The target is a DUF3368 domain-containing protein from Bacteroidota, possibly one domain of it.

Target sequence: MIDRIIVADTSVLIALSNIDQLEILKHVYQFIYVTKEVSEEFGEDLPSWIKIEEVKDNKKIELLQLELDRGEASSIVLAIEQENSQLIIDERKGRGIARRMGIKIIGLLGVIIMAKEKGIIQNVRPILKKLEEVGFRISVNLKRKILQRTGEI

Starting nanobody, numbered sequentially like the target: QVQLVESGGGLVQAGGSLRLSCAASGRTDSIRTMGWFRQAPGKEREFVAAIVLDDGGTYYADSVKGRFTISRDNAKNTVYLQMNSLKPEDTAVYYCAARFRSSFGLFDPRLYSYWGQGTQVTVSS

The predicted pose of the binder on its target:
Amino acid sequence: MIDRIIVADTSVLIALSNIDQLEILKHVYQFIYVTKEVSEEFGEDLPSWIKIEEVKDNKKIELLQLELDRGEASSIVLAIEQENSQLIIDERKGRGIARRMGIKIIGLLGVIIMAKEKGIIQNVRPILKKLEEVGFRISVNLKRKILQRTGEI
Amino acid sequence: QVQLVESGGGLVQAGGSLRLSCAASGRTDSIRTMGWFRQAPGKEREFVAAIVLDDGGTYYADSVKGRFTISRDNAKNTVYLQMNSLKPEDTAVYYCAARFRSSFGLFDPRLYSYWGQGTQVTVSS
């Protein structure tokens, strides 16, 4: 059996790092994979549980870069190259492309909800507040739905 | 794939105003966010303002809120930064930036893929 490979885009790393919550990914997944391009965009040393992988098909990256930033494009290609993968990605166009290519996707807020449901974090509300403070856009309606799901309103 | 050209910088007295422009060309239909960053000598590049082109949402650094306004023209390929009540602390090179993302890291320069060459703004006492 092949374990599922979790691939993350740059924006997920930056968002969690900027609120000092990068360890959520370790506790939910144990290991995650990022591309060389994502590692370069992030620009900081990565903990050992974030593995850097090189994409084999650079031409696909170039094609996807017509509509996506390079970190997203490379993350989608890495996910395609894995037999069993899930991609953490939040941009609508990137999610649409990944979904059409048969990649299982999850957004950052989905990971945070899962962390609450697994008892890794106590409350989602403070994390949502910190994310907004560092430039994460959350609509009022989405925030309400998340907090209702987690029992925090 | 995207080229950004800033204009409108210059020298102005404290309390004065300037308007910066940034014209985008190339793959402009893929741009989702445009913003302004600035860099004073010896300091890191810092966020000033951003506009999300999908819904027109605007965002500002605390240091400029109420004094600066980001906007775009009807053609949606040019953004402006109206800078009022300028202070000597606003002296910096101002950079226009663009990206194909709309959701994360508006304030973080690592998530902007395209940059202009910068325009100098100097505010004298």

All structures and effects described here come from computation, and none was measured in an experiment.

The first variant, R101K/S113L, alters CDR3 of the starting design, our initial reference. Arg101 forms salt bridges with the target's Asp9 and Asp69, and Ser113 hydrogen-bonds to the same Asp69. With these mutations, predicted association deteriorates sharply. No reliable pose emerges. Lysine keeps the charge, so the cause may be the loss of arginine's shape, of the serine hydroxyl, or both.

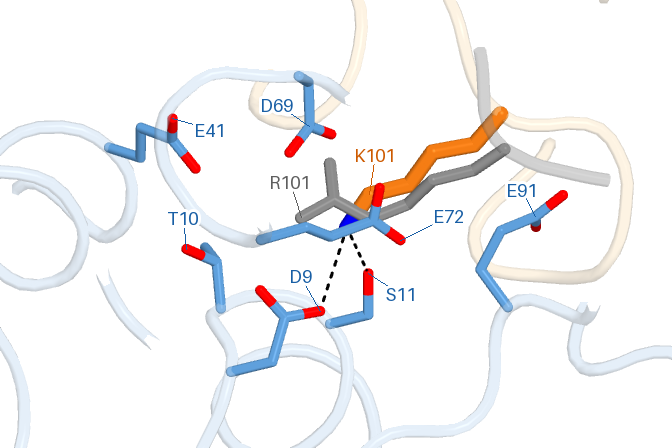
R101K near the target's Asp9 and Asp69, with the old side chain gray, the new one orange and target residues blue. Here and below, any dashes link polar atoms that lie close in one sampled model; the text follows the consensus of the predictions, so the two can differ.

G57E/F100R changes Gly57 in CDR2, which has no stable contact, and Phe100 in CDR3, which lies against the target's Glu67 and Leu68. The variant gives a predicted affinity gain and becomes the reference. Arg100 keeps that packing and adds a hydrogen bond to the target's Gln65 backbone, while Glu57 grazes its Arg137. Arginine plausibly suits this acidic stretch by combining a long stem with a positive tip, though neither mutation is tested alone.

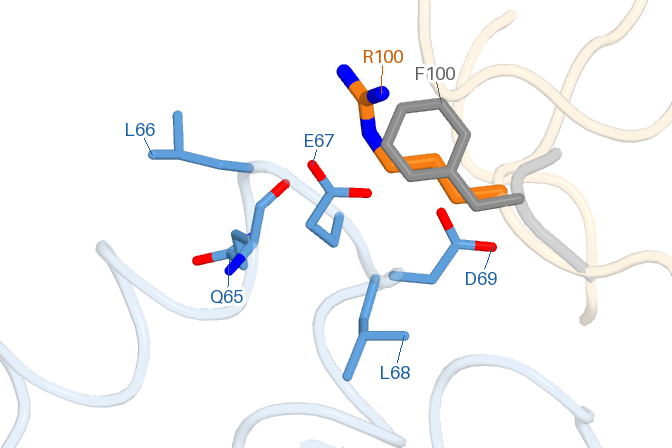
F100R beside target residues Gln65 to Asp69.

In R99N/S102Q/R110H, Arg99 only brushes the target's Asp69, Ser102 hydrogen-bonds to its Glu91 and Arg137, and Arg110 engages its Ile14, Phe42 and Glu44. When these mutations enter the reference, predicted binding weakens. Asn99 remains marginal, Gln102 keeps only backbone bonds, and His110 loses steady contact. Losing Arg110's packing and its salt bridge to Glu44 is a likely contributor.

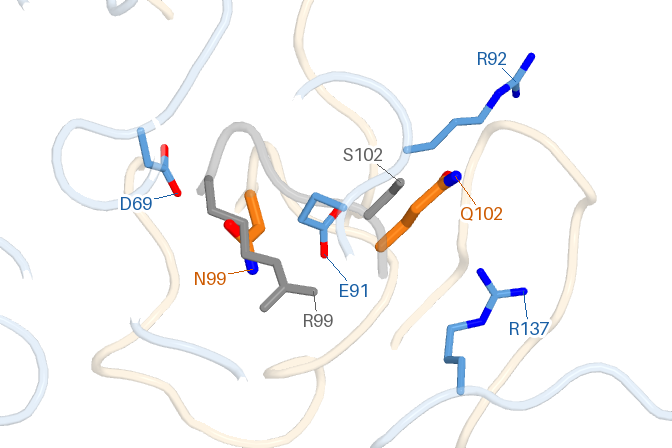
S102Q and R99N with the target's Asp69, Glu91 and Arg137.

S103R/D108Y replaces Ser103, hydrogen-bonded to the target's Glu91, and Asp108, which rests on its helical Ile14 and bonds to Asn18. My reading of the prediction is that the pair greatly weakens binding. The model cannot place this binder with confidence. Both replacements are much larger, so crowding is possible, but there are no contacts to confirm it.

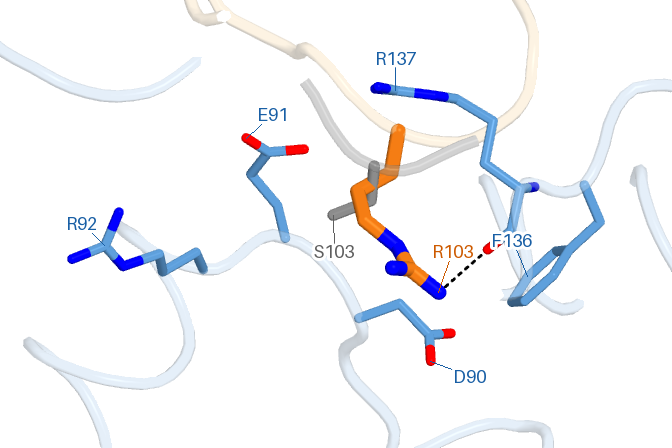
S103R near the target's Asp90, Glu91 and Arg137.

R101H/S113N revisits Arg101, which in the reference bridges the target's Asp9, Glu41 and Asp69, and Ser113, bonded to Asp69. From what the model says, the pair likely diminishes binding severely. Asn113 retains its bond, but His101 lies against the target's Asp90 and Glu91, and CDR1 loses contacts with Leu66 and Glu67. The shift in pose may matter as much as the missing salt bridges.

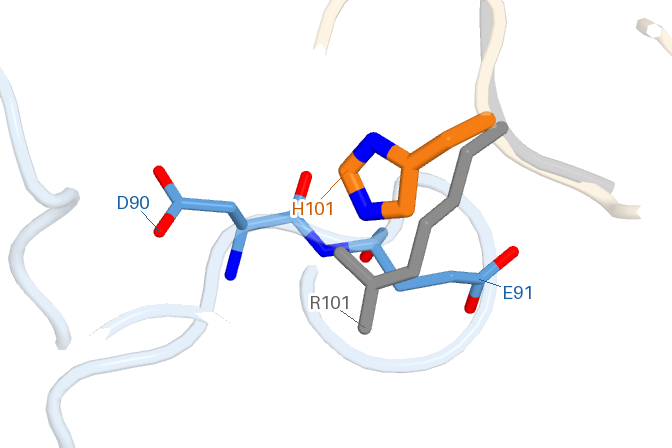
R101H by the target's Asp90 and Glu91, with the old binder laid onto the new pose.

R100Y/R101P replaces both Arg100, which runs along the target's Gln65 to Asp69, and Arg101, which faces its acidic cluster. With this pair, modelled association deteriorates steeply. Tyr100 packs only against Asp69, and Pro101 hardly reaches the target's Glu91. Neither offers a positive charge to this acidic surface, and proline may also distort the loop.

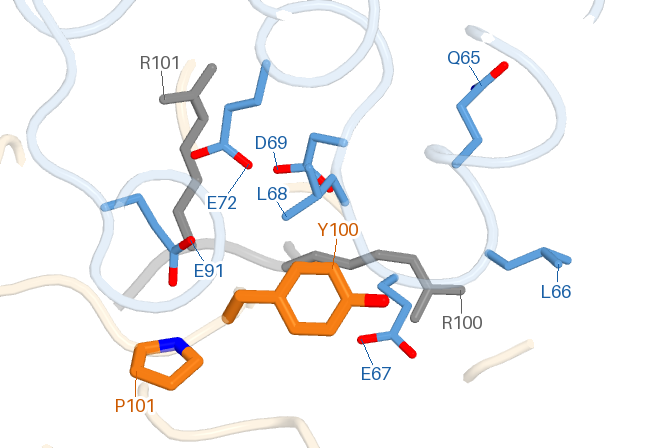
R100Y and R101P with the target's Gln65 to Asp69, Glu72 and Glu91.

R101D/L106I reverses the charge of the salt-bridging Arg101 and changes Leu106, which rests on the target's Arg137. The predicted result is parity, and the reference stays. Asp101 packs against the target's Glu91, Ile106 adds a backbone bond to Gly135, and the binder's Arg27 and Arg100 gain salt bridges to Glu67 and Asp69. These may compensate, but the contacts do not fully explain why aspartate is tolerated. Arg101 is evidently not indispensable in the model.

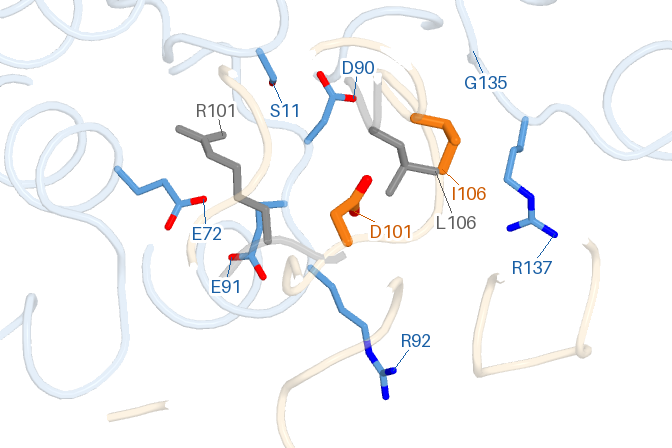
R101D and L106I with the target's Glu91, Gly135 and Arg137.

R100V/S113E alters Arg100 and Ser113, both in contact with the target's Asp69. When it is introduced, computed binding weakens. Val100 gives up the whole Gln65 to Asp69 stretch, and Glu113 puts a negative charge beside Asp69. Short reach and repulsion are both plausible causes.

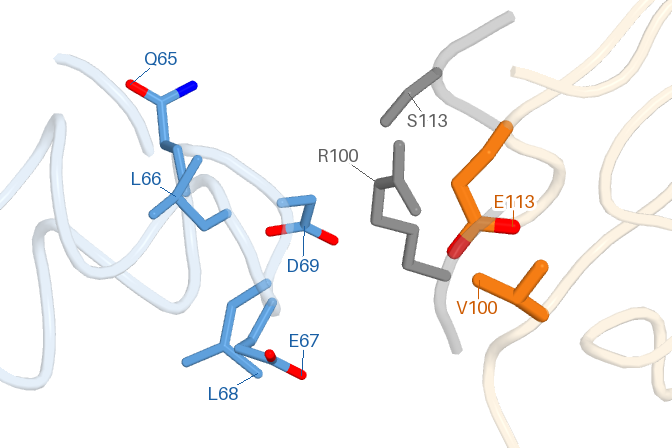
R100V and S113E by target residues Gln65 to Asp69.

R99G/F104Y removes the marginal Arg99 side chain and adds a hydroxyl to Phe104, which sits among the target's Ser11, Ala15, Asp90 and Phe136. I take the prediction to mean stronger binding, and this variant becomes the reference. Gly99 makes no steady contact. Tyr104 extends the packing to the target's Ile14, Val134 and Gly135 and hydrogen-bonds to Asn18. Tyrosine seems to suit a largely nonpolar site with a polar edge, although glycine may also help the loop settle.

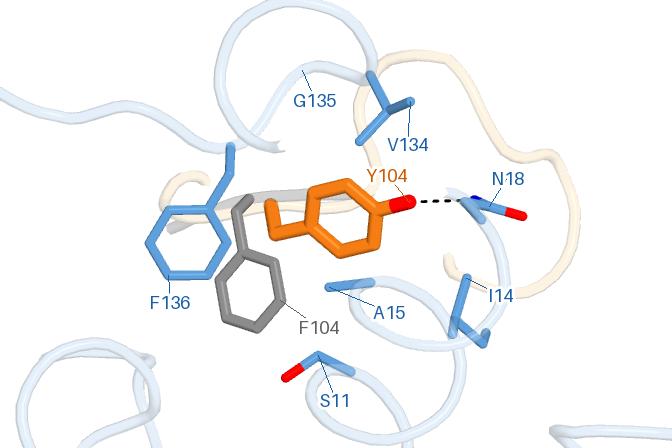
F104Y among the target's Ile14, Ala15, Asn18 and Phe136.

S30H/S103Y changes Ser30 in CDR1, now only skimming the target's Leu66 and Glu67, and Ser103, bonded to its Glu91 and Arg137. According to the model, the pair likely diminishes binding greatly. His30 bonds to the target's Lys93, Tyr103 packs on Asp90 and Glu91, and the binder's Arg100 trades its Gln65 bond for salt bridges. The new contacts do not explain the loss, though the ring may displace the loop.

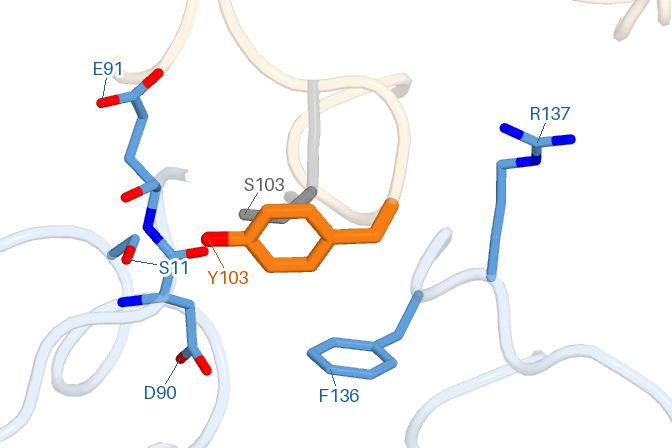
S103Y with the target's Asp90, Glu91 and Arg137.

S102K/D108E lengthens Ser102, bonded to the target's Glu91 and Arg137, and Asp108, which meets its Ile14 and Asn18. With these mutations, predicted association seems to hold, and the reference is unchanged. Lys102 keeps the backbone bonds but approaches the target's like-charged Arg92, while Glu108 reproduces the aspartate's contacts. Position 102 probably works mainly through its backbone.

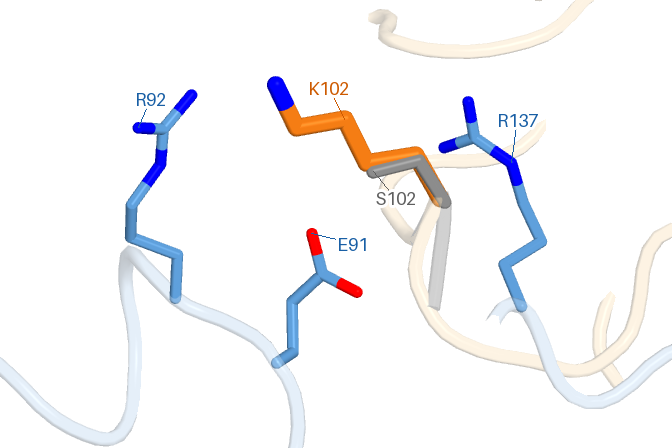
S102K near the target's Glu91, Arg92 and Arg137.

Y104N/R110Y replaces Tyr104, packed between the target's Ala15 and Phe136, and Arg110, which reaches its Phe42 and Glu44. This variant brings a large predicted affinity loss. No dependable pose is found. Asparagine probably cannot fill the ring's site, and tyrosine cannot form a salt bridge, but their shares are inseparable.

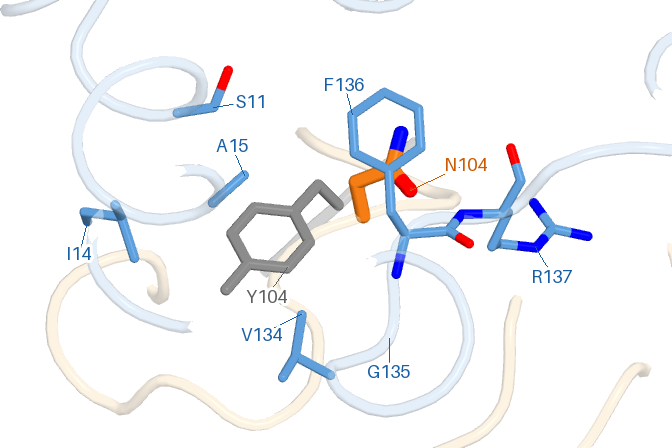
Y104N near the target's Ile14, Ala15 and Phe136, with the variant laid onto the earlier design's pose.

R100N/S103R changes Arg100, bonded to the target's Gln65 and Leu68 backbone, and Ser103, whose hydroxyl bonds to its Glu91. Once both are in the reference, modelled binding weakens. Asn100 reaches only the target's Asp69. Arg103 keeps the backbone bonds and packs on Asp90 and Phe136, but loses the hydroxyl's bond. Length at 100 and compactness at 103 may both matter.

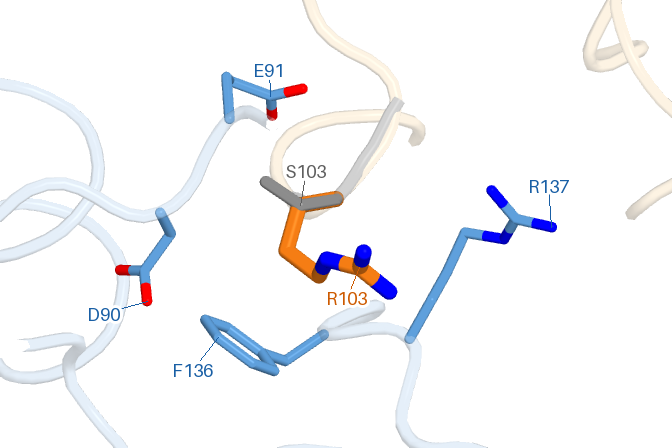
S103R with the target's Asp90, Glu91 and Phe136.

R32S/D108S/R110Q neutralizes Arg32 in CDR1, close to the target's like-charged Lys93, along with Asp108 and Arg110, which bond to its Asn18 and Glu44 respectively. My guess from the prediction is that this weakens binding. Ser32 has no stable contact, Ser108 scarcely reaches Asn18, and Gln110 keeps only its packing on the target's Ile14. Any relief of repulsion seems outweighed by the lost polar contacts.

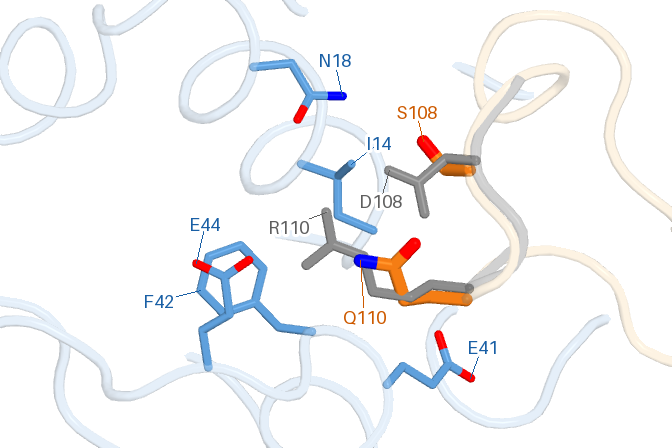
R110Q and D108S with the target's Ile14, Asn18, Phe42 and Glu44.

S102A/Y104W/L106I alters Ser102, bonded to the target's Glu91, Tyr104, bonded to its Asn18, and Leu106, lying on its Arg137. The model suggests that the combination diminishes binding. Ala102 retains its backbone bonds, and Ile106 only grazes the target's Gly135. Trp104 bonds to Ser11 but loses Asn18, Val134 and Gly135. Since changes at 102 and 106 were tolerated earlier, tryptophan is the likeliest cause, though it is not isolated.

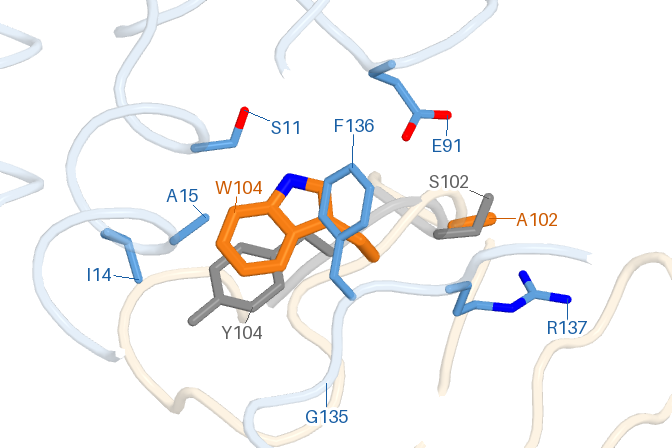
Y104W and S102A with the target's Ser11, Ala15, Glu91 and Phe136.

R27F/L106Q/D108E changes Arg27 in CDR1, bonded to the target's Leu66 backbone, Leu106, on its Arg137, and Asp108, at its Ile14 and Asn18. With these mutations, predicted association improves, and the variant becomes the reference. Phe27 hardly touches Leu66, Glu108 preserves the old contacts, and Gln106 hydrogen-bonds to the backbone of the target's Gly135. An amide suits an exposed backbone, so this bond may contribute, but no single mutation can take the credit.

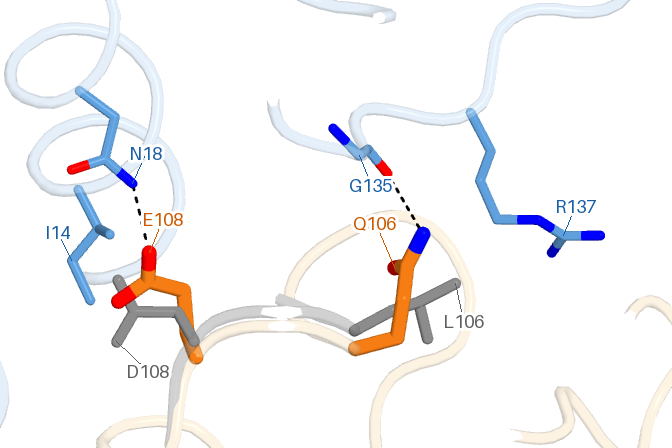
D108E and L106Q with the target's Ile14, Asn18, Gly135 and Arg137.

This last variant is the best design overall. It carries R27F/G57E/R99G/F100R/F104Y/L106Q/D108E, has a confidently modelled interface, and is predicted to bind far better than the start.

Final sequence: QVQLVESGGGLVQAGGSLRLSCAASGFTDSIRTMGWFRQAPGKEREFVAAIVLDDGETYYADSVKGRFTISRDNAKNTVYLQMNSLKPEDTAVYYCAAGRRSSYGQFEPRLYSYWGQGTQVTVSS

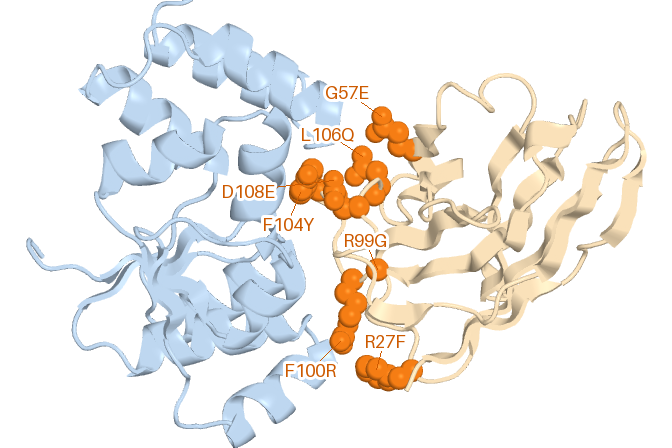
The final complex, with the target pale blue, the binder pale orange and side chains that differ from the start as orange spheres.

The predictions favor a binder whose CDR3 carries most of the interface. They favor arginine at 100 to follow the target's Gln65 to Asp69, and serine at 113 to bond to Asp69. Arginine at 101 matches the target's Asp9, Glu41, Asp69 and Glu72, although one aspartate variant held level. Tyrosine at 104 fits between the target's Ile14, Ala15 and Phe136 while reaching Asn18, and the untested Phe107 and Leu111 supply neighboring nonpolar packing. The best design also has a small residue at 103 by the target's Glu91, an amide at 106 for Gly135, an acid at 108 for Asn18, and arginine at 110 for Glu44. In CDR2, Asp55 and Glu57 pair with the target's Arg137.

The predictions argue against short or uncharged residues at 100, bulk at 103, a smaller or larger replacement for Tyr104, loss of the acid at 108, and replacement of Arg110 or Ser113. Every variant combined mutations, so each of these preferences remains an inference.